Minibinder replacements against a YheU family protein

A histidine on a helix of the target, a YheU family protein from Legionellaceae, meets side chains from both interface helices of an 81-residue minibinder. Elsewhere in the site, the target offers aliphatic residues near its N-terminus and tyrosines on its strands. All structures and outcomes here are computed predictions, and none has been tested by experiment.

Target sequence: MIEIDSSLLSKAHLDSLISQIIAQKAAYDGADKRGIDEKKQQLLQQIQQGLSVIVYDAKDHFYDVISAEEFQKSCP

Starting binder: NNNAGLPIAQRPRPEQRMAARAINKVLARILRAGDKTGDPPGTIRLMTRVIDRTLERMEEQEAQTLAEMERIAEAVLAELA

This is the structural model for those sequences.
């Protein structure tokens, strides 16, 4: 997987990318519209605070948000 | 965790971390140009294609390098045997 430097993304690009990630997850979870909006704001806050990172999996061709701790653990 | 049922992102290999640095430099240009177009989904699709194609080319280059190293070792063996 490849880390995407979230500091390169404008608000518009970040919003579009996170909405795409959440839509994929919502299709599996059956979450309602309110839960989607809350999760989106949660992820945006976590990324802004440096607690989570945006990654791209080139094998399976999807973006994801994972904790910064989990990402570092996967990189030793 | 909202990741149920989706593939889990795999641990990056060392060559993918080096590629990430190069890719992010190019993404900065793509994203700045995309800010001017007002089409974030289209910009993200371009970003995705660039990542995929770059990694594909890097894998092809790695395979070519390994094959050349093998040919060199075989030639050395033939010279010394």
């Amino acid at each position: 997987m490849i880390e995407i430097d979230s500091s390169l993304l404008s608000k518009a690009h970040l919003d579009s990318l996170i909405s795409q990630i959440i839509a994929q997850k919502a299709a599996y979870d059956g979450a309602d519209k309110r839960g989607i909006d809350e999760k989106k704001q949660q992820l945006l806050q976590q990324i802004q605070q440096g607690l989570s990172v945006i990654v791209y999996d080139a094998k399976d061709h999807f973006y994801d948000v994972i904790s910064a701790e989990e990402f570092q653990k996967s990189c030793p | 965790n909202n990741n149920a049922g989706l593939p889990i992102a795999q641990r990056p290999r060392p060559e993918q971390r080096m590629a990430a640095r190069a890719i992010n430099k190019v993404l900065a240009r793509i994203l700045r140009a995309g800010d001017k177009t007002g089409d974030p989904p289209g910009t993200i699709r371009l970003m995705t294609r660039v990542i995929d194609r770059t990694l594909e080319r890097m894998e092809e280059q790695e395979a070519q390098t390994l094959a050349e190293m093998e040919r060199i070792a075989e030639a050395v063996l033939a010279e010394l045997a």

Each trial is compared with the baseline, the best design so far, which at first is the starting binder.

Trial 1 makes the replacements G34Y and I44N. Binder Gly34, in helix 1, grazes target His13, while Ile44, in helix 2, rests against target Ser16 and Leu17. The design scores level with the baseline and is not kept. Tyr34 still only grazes the histidine, and Asn44 hydrogen-bonds to target Ser16. The pose shifts, and binder Asp35 loses its hydrogen bond to target His13, so gains and losses may cancel.

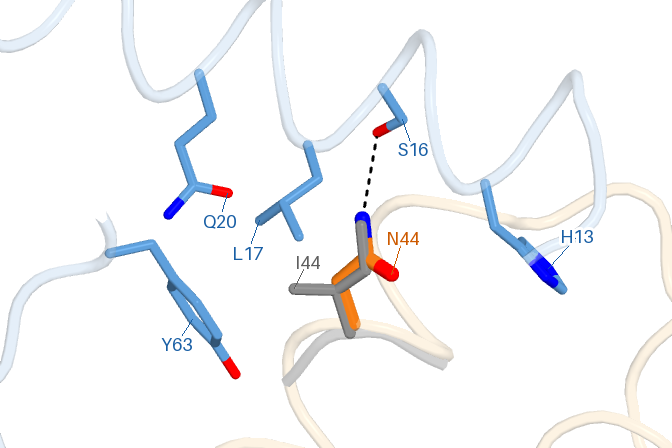
I44N near target His13, Ser16, Leu17, Gln20 and Tyr63, with the old side chain gray, the new one orange and target residues blue. In every panel, a dashed line is a polar contact in that particular model; some don't hold up in repeat predictions, and the text doesn't count them.

Trial 2 is Q10V, in the binder's N-terminal loop, where Gln10 brushes target Met1, Asp57 and Lys59. The modelled interaction gets weaker. Val10 has no lasting contact, and binder Ile44 leaves target Ser16. A branched, nonpolar side chain may be a poor fit for this loop position near charged residues.

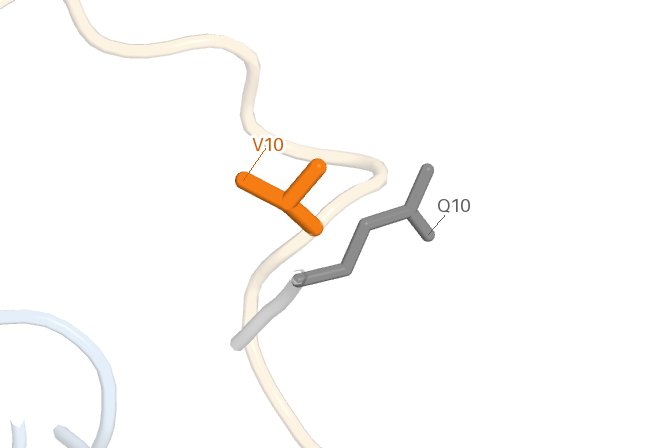
Q10V, with the old binder laid onto the new pose.

Trial 3 puts Q16R into helix 1, where binder Gln16 lightly touches target Met1 and Ile2. The result is about even, and the baseline stays. Arg16 hydrogen-bonds to the backbone of target Met1 and lies against target Cys75. In the shifted pose, however, binder Pro12, Ala20 and Leu31 each lose some packing, which may offset the gain.

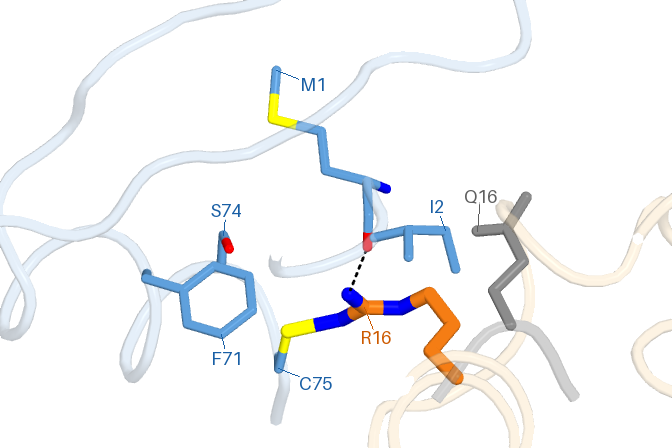
Q16R with target Met1, Ile2, Phe71, Ser74 and Cys75.

Trial 4, I44Y, replaces the binder isoleucine lying on target Ser16 and Leu17. The modelled interaction is essentially unchanged. Tyr44 keeps that packing and hydrogen-bonds to the backbone of target His13, but the binder moves, and its Ala20 and Leu27 come away from target Ile2 and Ile4. The site seems to accommodate a ring without net benefit, and isoleucine stays.

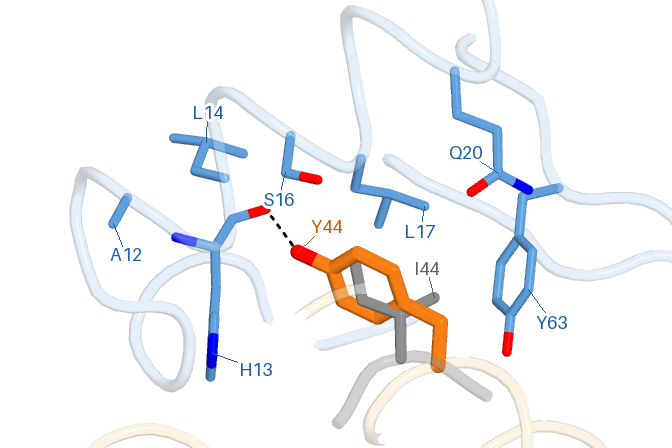
I44Y among target residues including His13, Ser16, Leu17 and Tyr63.

Trial 5 combines A20Y and I51F. Binder Ala20, in helix 1, sits against target Ile2, and Ile51, in helix 2, against target Tyr56. The pair scores below the baseline. Both rings keep those partners, and Phe51 also reaches target Ile4, but the pose changes and binder Asn24 loses its packing against target Asp5 and Leu8. The added bulk probably disturbs a close fit, though either ring could be responsible.

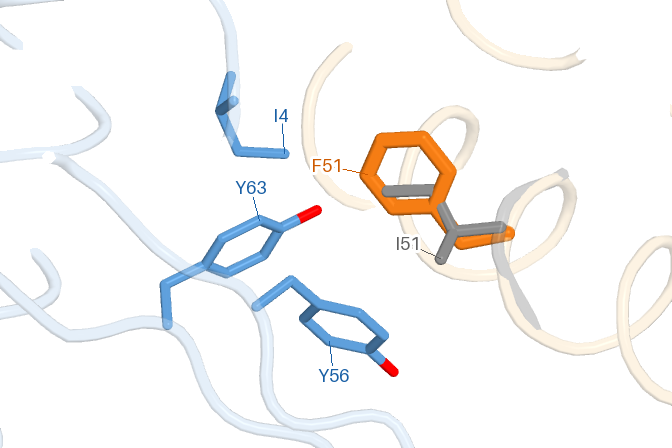
I51F with target Ile4, Tyr56 and Tyr63.

Trial 6 makes L31V and T48L. Binder Leu31, in helix 1, nestles among target Leu8, Leu9 and His13. Binder Thr48, in helix 2, touches target Tyr56 and Tyr63 and hydrogen-bonds to the latter. The design scores far below the baseline. The binder can no longer be placed with confidence, so its new contacts are unknown. Valine has less reach than leucine, and leucine lacks threonine's hydroxyl; either loss, or both, could explain the drop.

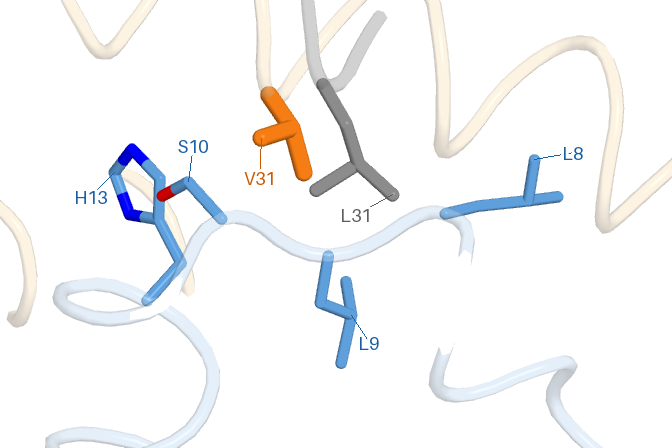
L31V with target Leu8, Leu9, Ser10 and His13.

Trial 7 is R11N, at a binder loop arginine that leans on target Ser74. The design comes out about level and is not carried forward. Asn11 has no regular partner and the pose shifts, which suggests that the arginine's contact contributes little.

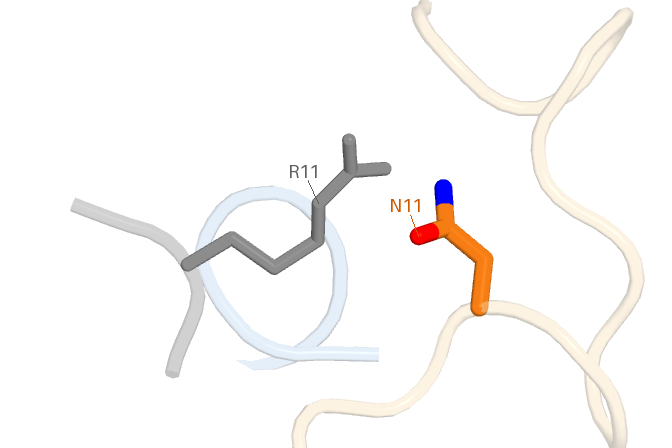
R11N, with the old binder superimposed on the new pose.

Trial 8 brings Q16N and N24H to helix 1. Binder Gln16 skims target Met1 and Ile2, while binder Asn24 hydrogen-bonds to the backbone of target Glu3 and Asp5 and lies against Asp5 and Leu8. The modelled interaction weakens. Asn16 makes no steady contact. His24 keeps the asparagine's contacts, yet nearby binder Leu27 and Ala28 lose target Ile4 and Leu8. The larger ring may hold the helix away, although its effect is not isolated.

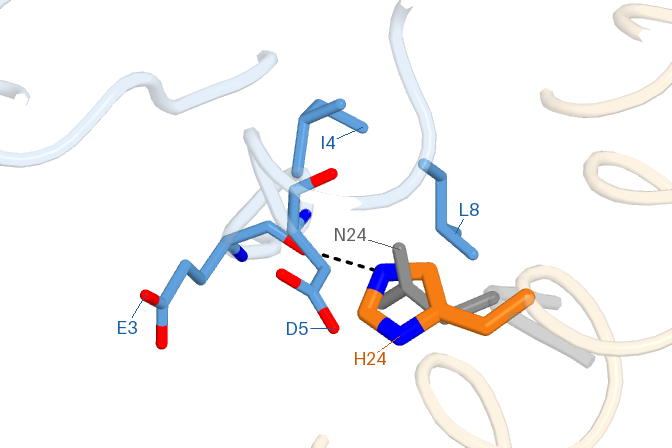
N24H with target Glu3, Ile4, Asp5 and Leu8.

Trial 9 pairs R17K with P41E. Binder Arg17, in helix 1, just reaches target Cys75 and Pro76, and Pro41, in helix 2, just reaches target Ser16. This version scores below the baseline. Lys17 settles against Cys75 and hydrogen-bonds to the Pro76 backbone, while Glu41 stays marginal. These contacts do not explain the decline.

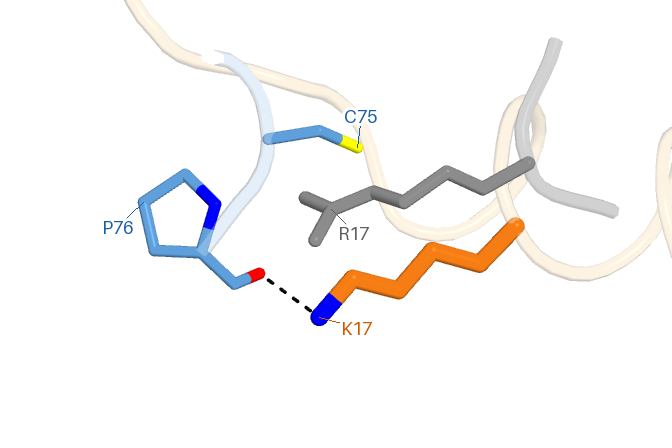
R17K with target Cys75 and Pro76.

Trial 10, L80A, shortens a leucine in binder helix 3 that has no steady contact with the target. A weaker modelled interaction results. Ala80 is also off the interface, so the cause may lie in the binder's own packing.

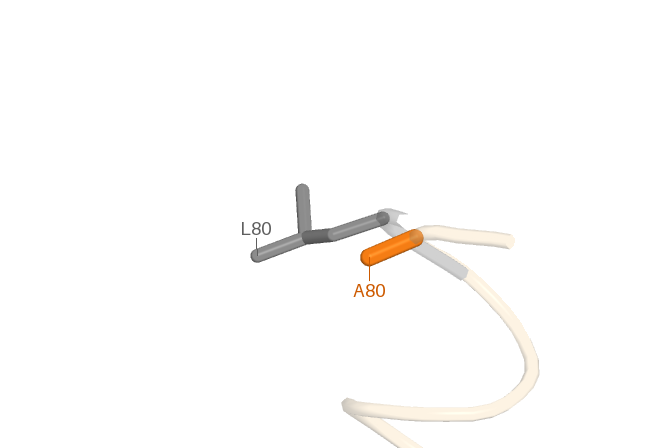
Close-up of L80A in the binder.

Trial 11 makes P41H alone, at the binder proline that grazes target Ser16. It scores below the baseline. His41 hydrogen-bonds to Ser16, while binder Ile44 trades that serine for target His13 and binder Ile23 gains target Ile2. Both designs lacking Pro41 fare worse, so its rigid ring may help shape the start of helix 2.

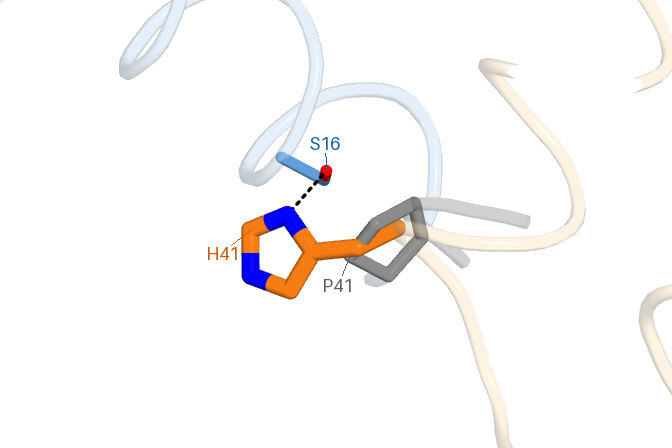
P41H with target Ser16.

Trial 12 is Q10E, at the binder loop glutamine that brushes target Met1, Asp57 and Lys59. The modelled interaction gets stronger, and this design becomes the baseline. Glu10 has no steady partner, and as the pose shifts, binder Pro12 and Met47 leave target Cys75 and Tyr63. The contacts do not account for the gain. Since valine here does worse, the negative charge may matter, perhaps by changing how this arginine-rich stretch of the binder sits.

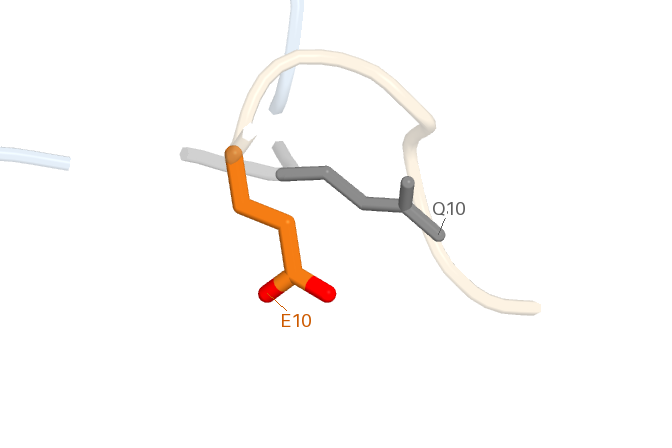
Q10E, with the old binder overlaid on the new pose.

Trial 13 makes P7F and D35E. Binder Pro7, in the loop, has no steady contact in the current baseline, while Asp35, in helix 1, hydrogen-bonds to target Ser10 and His13. The modelled interaction gets much weaker. Phe7 finds no partner, and Glu35 touches both target residues without hydrogen-bonding to either. The extra methylene plausibly misplaces the carboxylate, though P7F may share the blame.

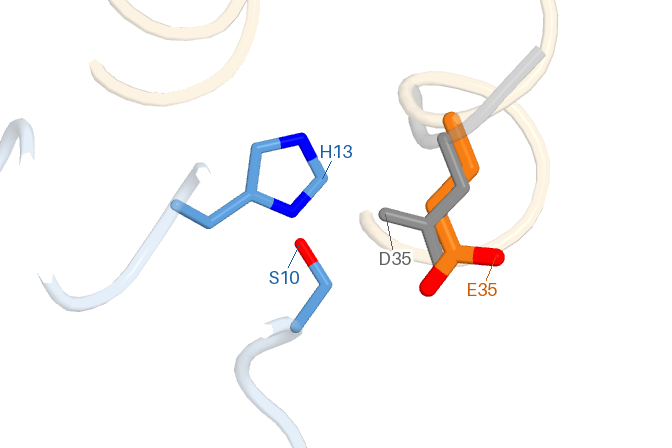
D35E with target Ser10 and His13.

Trial 14 combines L31Y and P40H. Binder Leu31 contacts target Leu8, Leu9 and His13, and Pro40, early in helix 2, contacts target Ala12 and His13. Together they score far below the baseline. Tyr31 keeps the leucines but loses the histidine, while His40 keeps the proline's partners and adds a hydrogen bond to His13. Crowding around that histidine or loss of the proline's rigidity could be the cause.

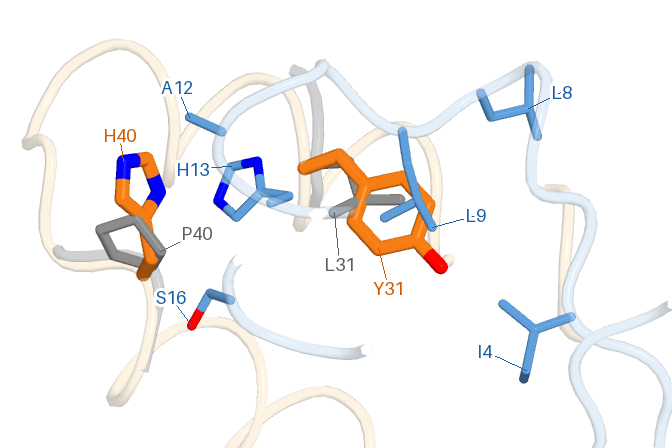
L31Y and P40H with target Ile4, Leu8, Leu9, Ala12, His13 and Ser16.

Trial 15 joins Q16R with E59D. Binder Gln16 now only skims target Ile2, and Glu59, in helix 2, has no regular target contact. The design scores above the baseline and takes its place. Arg16 lies against target Pro76, while Asp59 stays off the interface. The new contact is a plausible contributor, but Q16R alone is neutral in trial 3, so the gain may depend on Glu10 or come from Asp59.

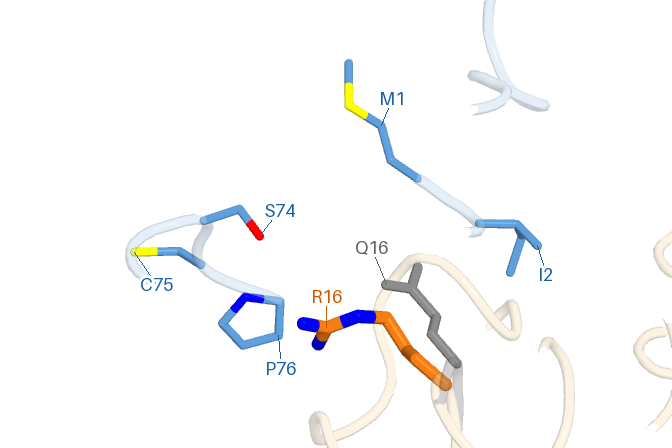
Q16R with target Met1, Ile2, Ser74, Cys75 and Pro76.

Trial 16 is R32K, at a helix 1 arginine without a lasting target contact. There is no appreciable change, and the baseline stands. Lys32 also lacks a partner, though binder Arg13 picks up target Cys75. Exchanging positive side chains here seems to matter little.

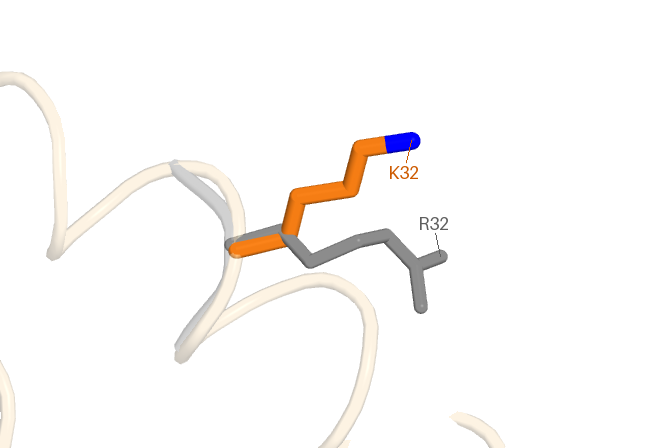
Close-up of R32K in the binder.

Trial 17 makes T43Y in helix 2, where binder Thr43 rests on target His13. The modelled interaction gets weaker. Tyr43 only grazes the histidine, and target Ile4 loses binder Leu27 while gaining binder Asn24. The ring is probably too large for the space that threonine fills.

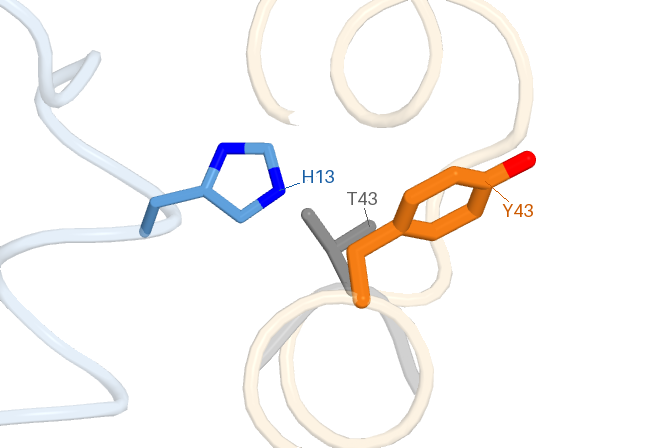
T43Y with target His13.

The best design overall comes from trial 15 and carries Q10E, Q16R and E59D. It scores far above the starting binder, and its interface is predicted with confidence.

Final binder: NNNAGLPIAERPRPERRMAARAINKVLARILRAGDKTGDPPGTIRLMTRVIDRTLERMDEQEAQTLAEMERIAEAVLAELA

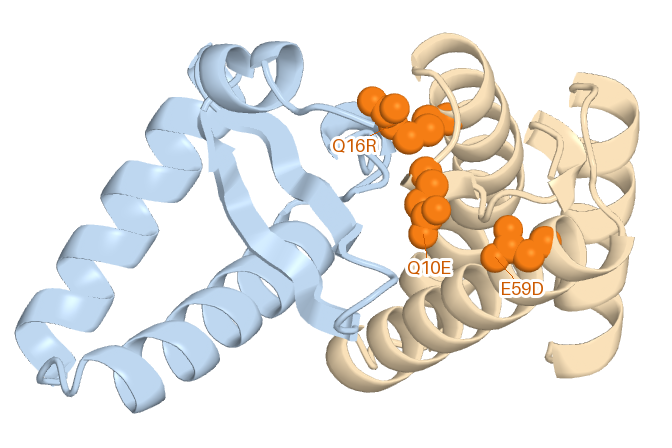
The final complex, with the target pale blue, the binder pale orange and the side chains that differ from the start as orange spheres.

The predictions favor a binder that surrounds target His13 with closely fitting side chains: leucine at 31, proline at 40, threonine at 43, and an aspartate at 35 that hydrogen-bonds to both His13 and Ser10. Along the target's N-terminal stretch, they favor Asn24 for backbone hydrogen bonds, with binder Ala20, Leu27, Ala28 and Leu55 supplying aliphatic packing. On the target's strands, binder Thr48 and Asp52 provide hydrogen bonds to the patch formed by Tyr56, His61 and Tyr63, while Ile44 and Ile51 cover the tyrosines. Several of these preferences rest on paired replacements or on contacts alone, and position 44 appears tolerant.

The predicted gains come from outside this core, with glutamate at binder position 10, then arginine at 16 together with aspartate at 59. The predictions disfavor designs that put larger rings at 20, 24, 31, 40, 43 or 51, combine valine at 31 with leucine at 48, place valine at 10, or give up Pro41 or Leu80. An added hydrogen bond is not enough to improve a design, especially when existing packing is lost along with it.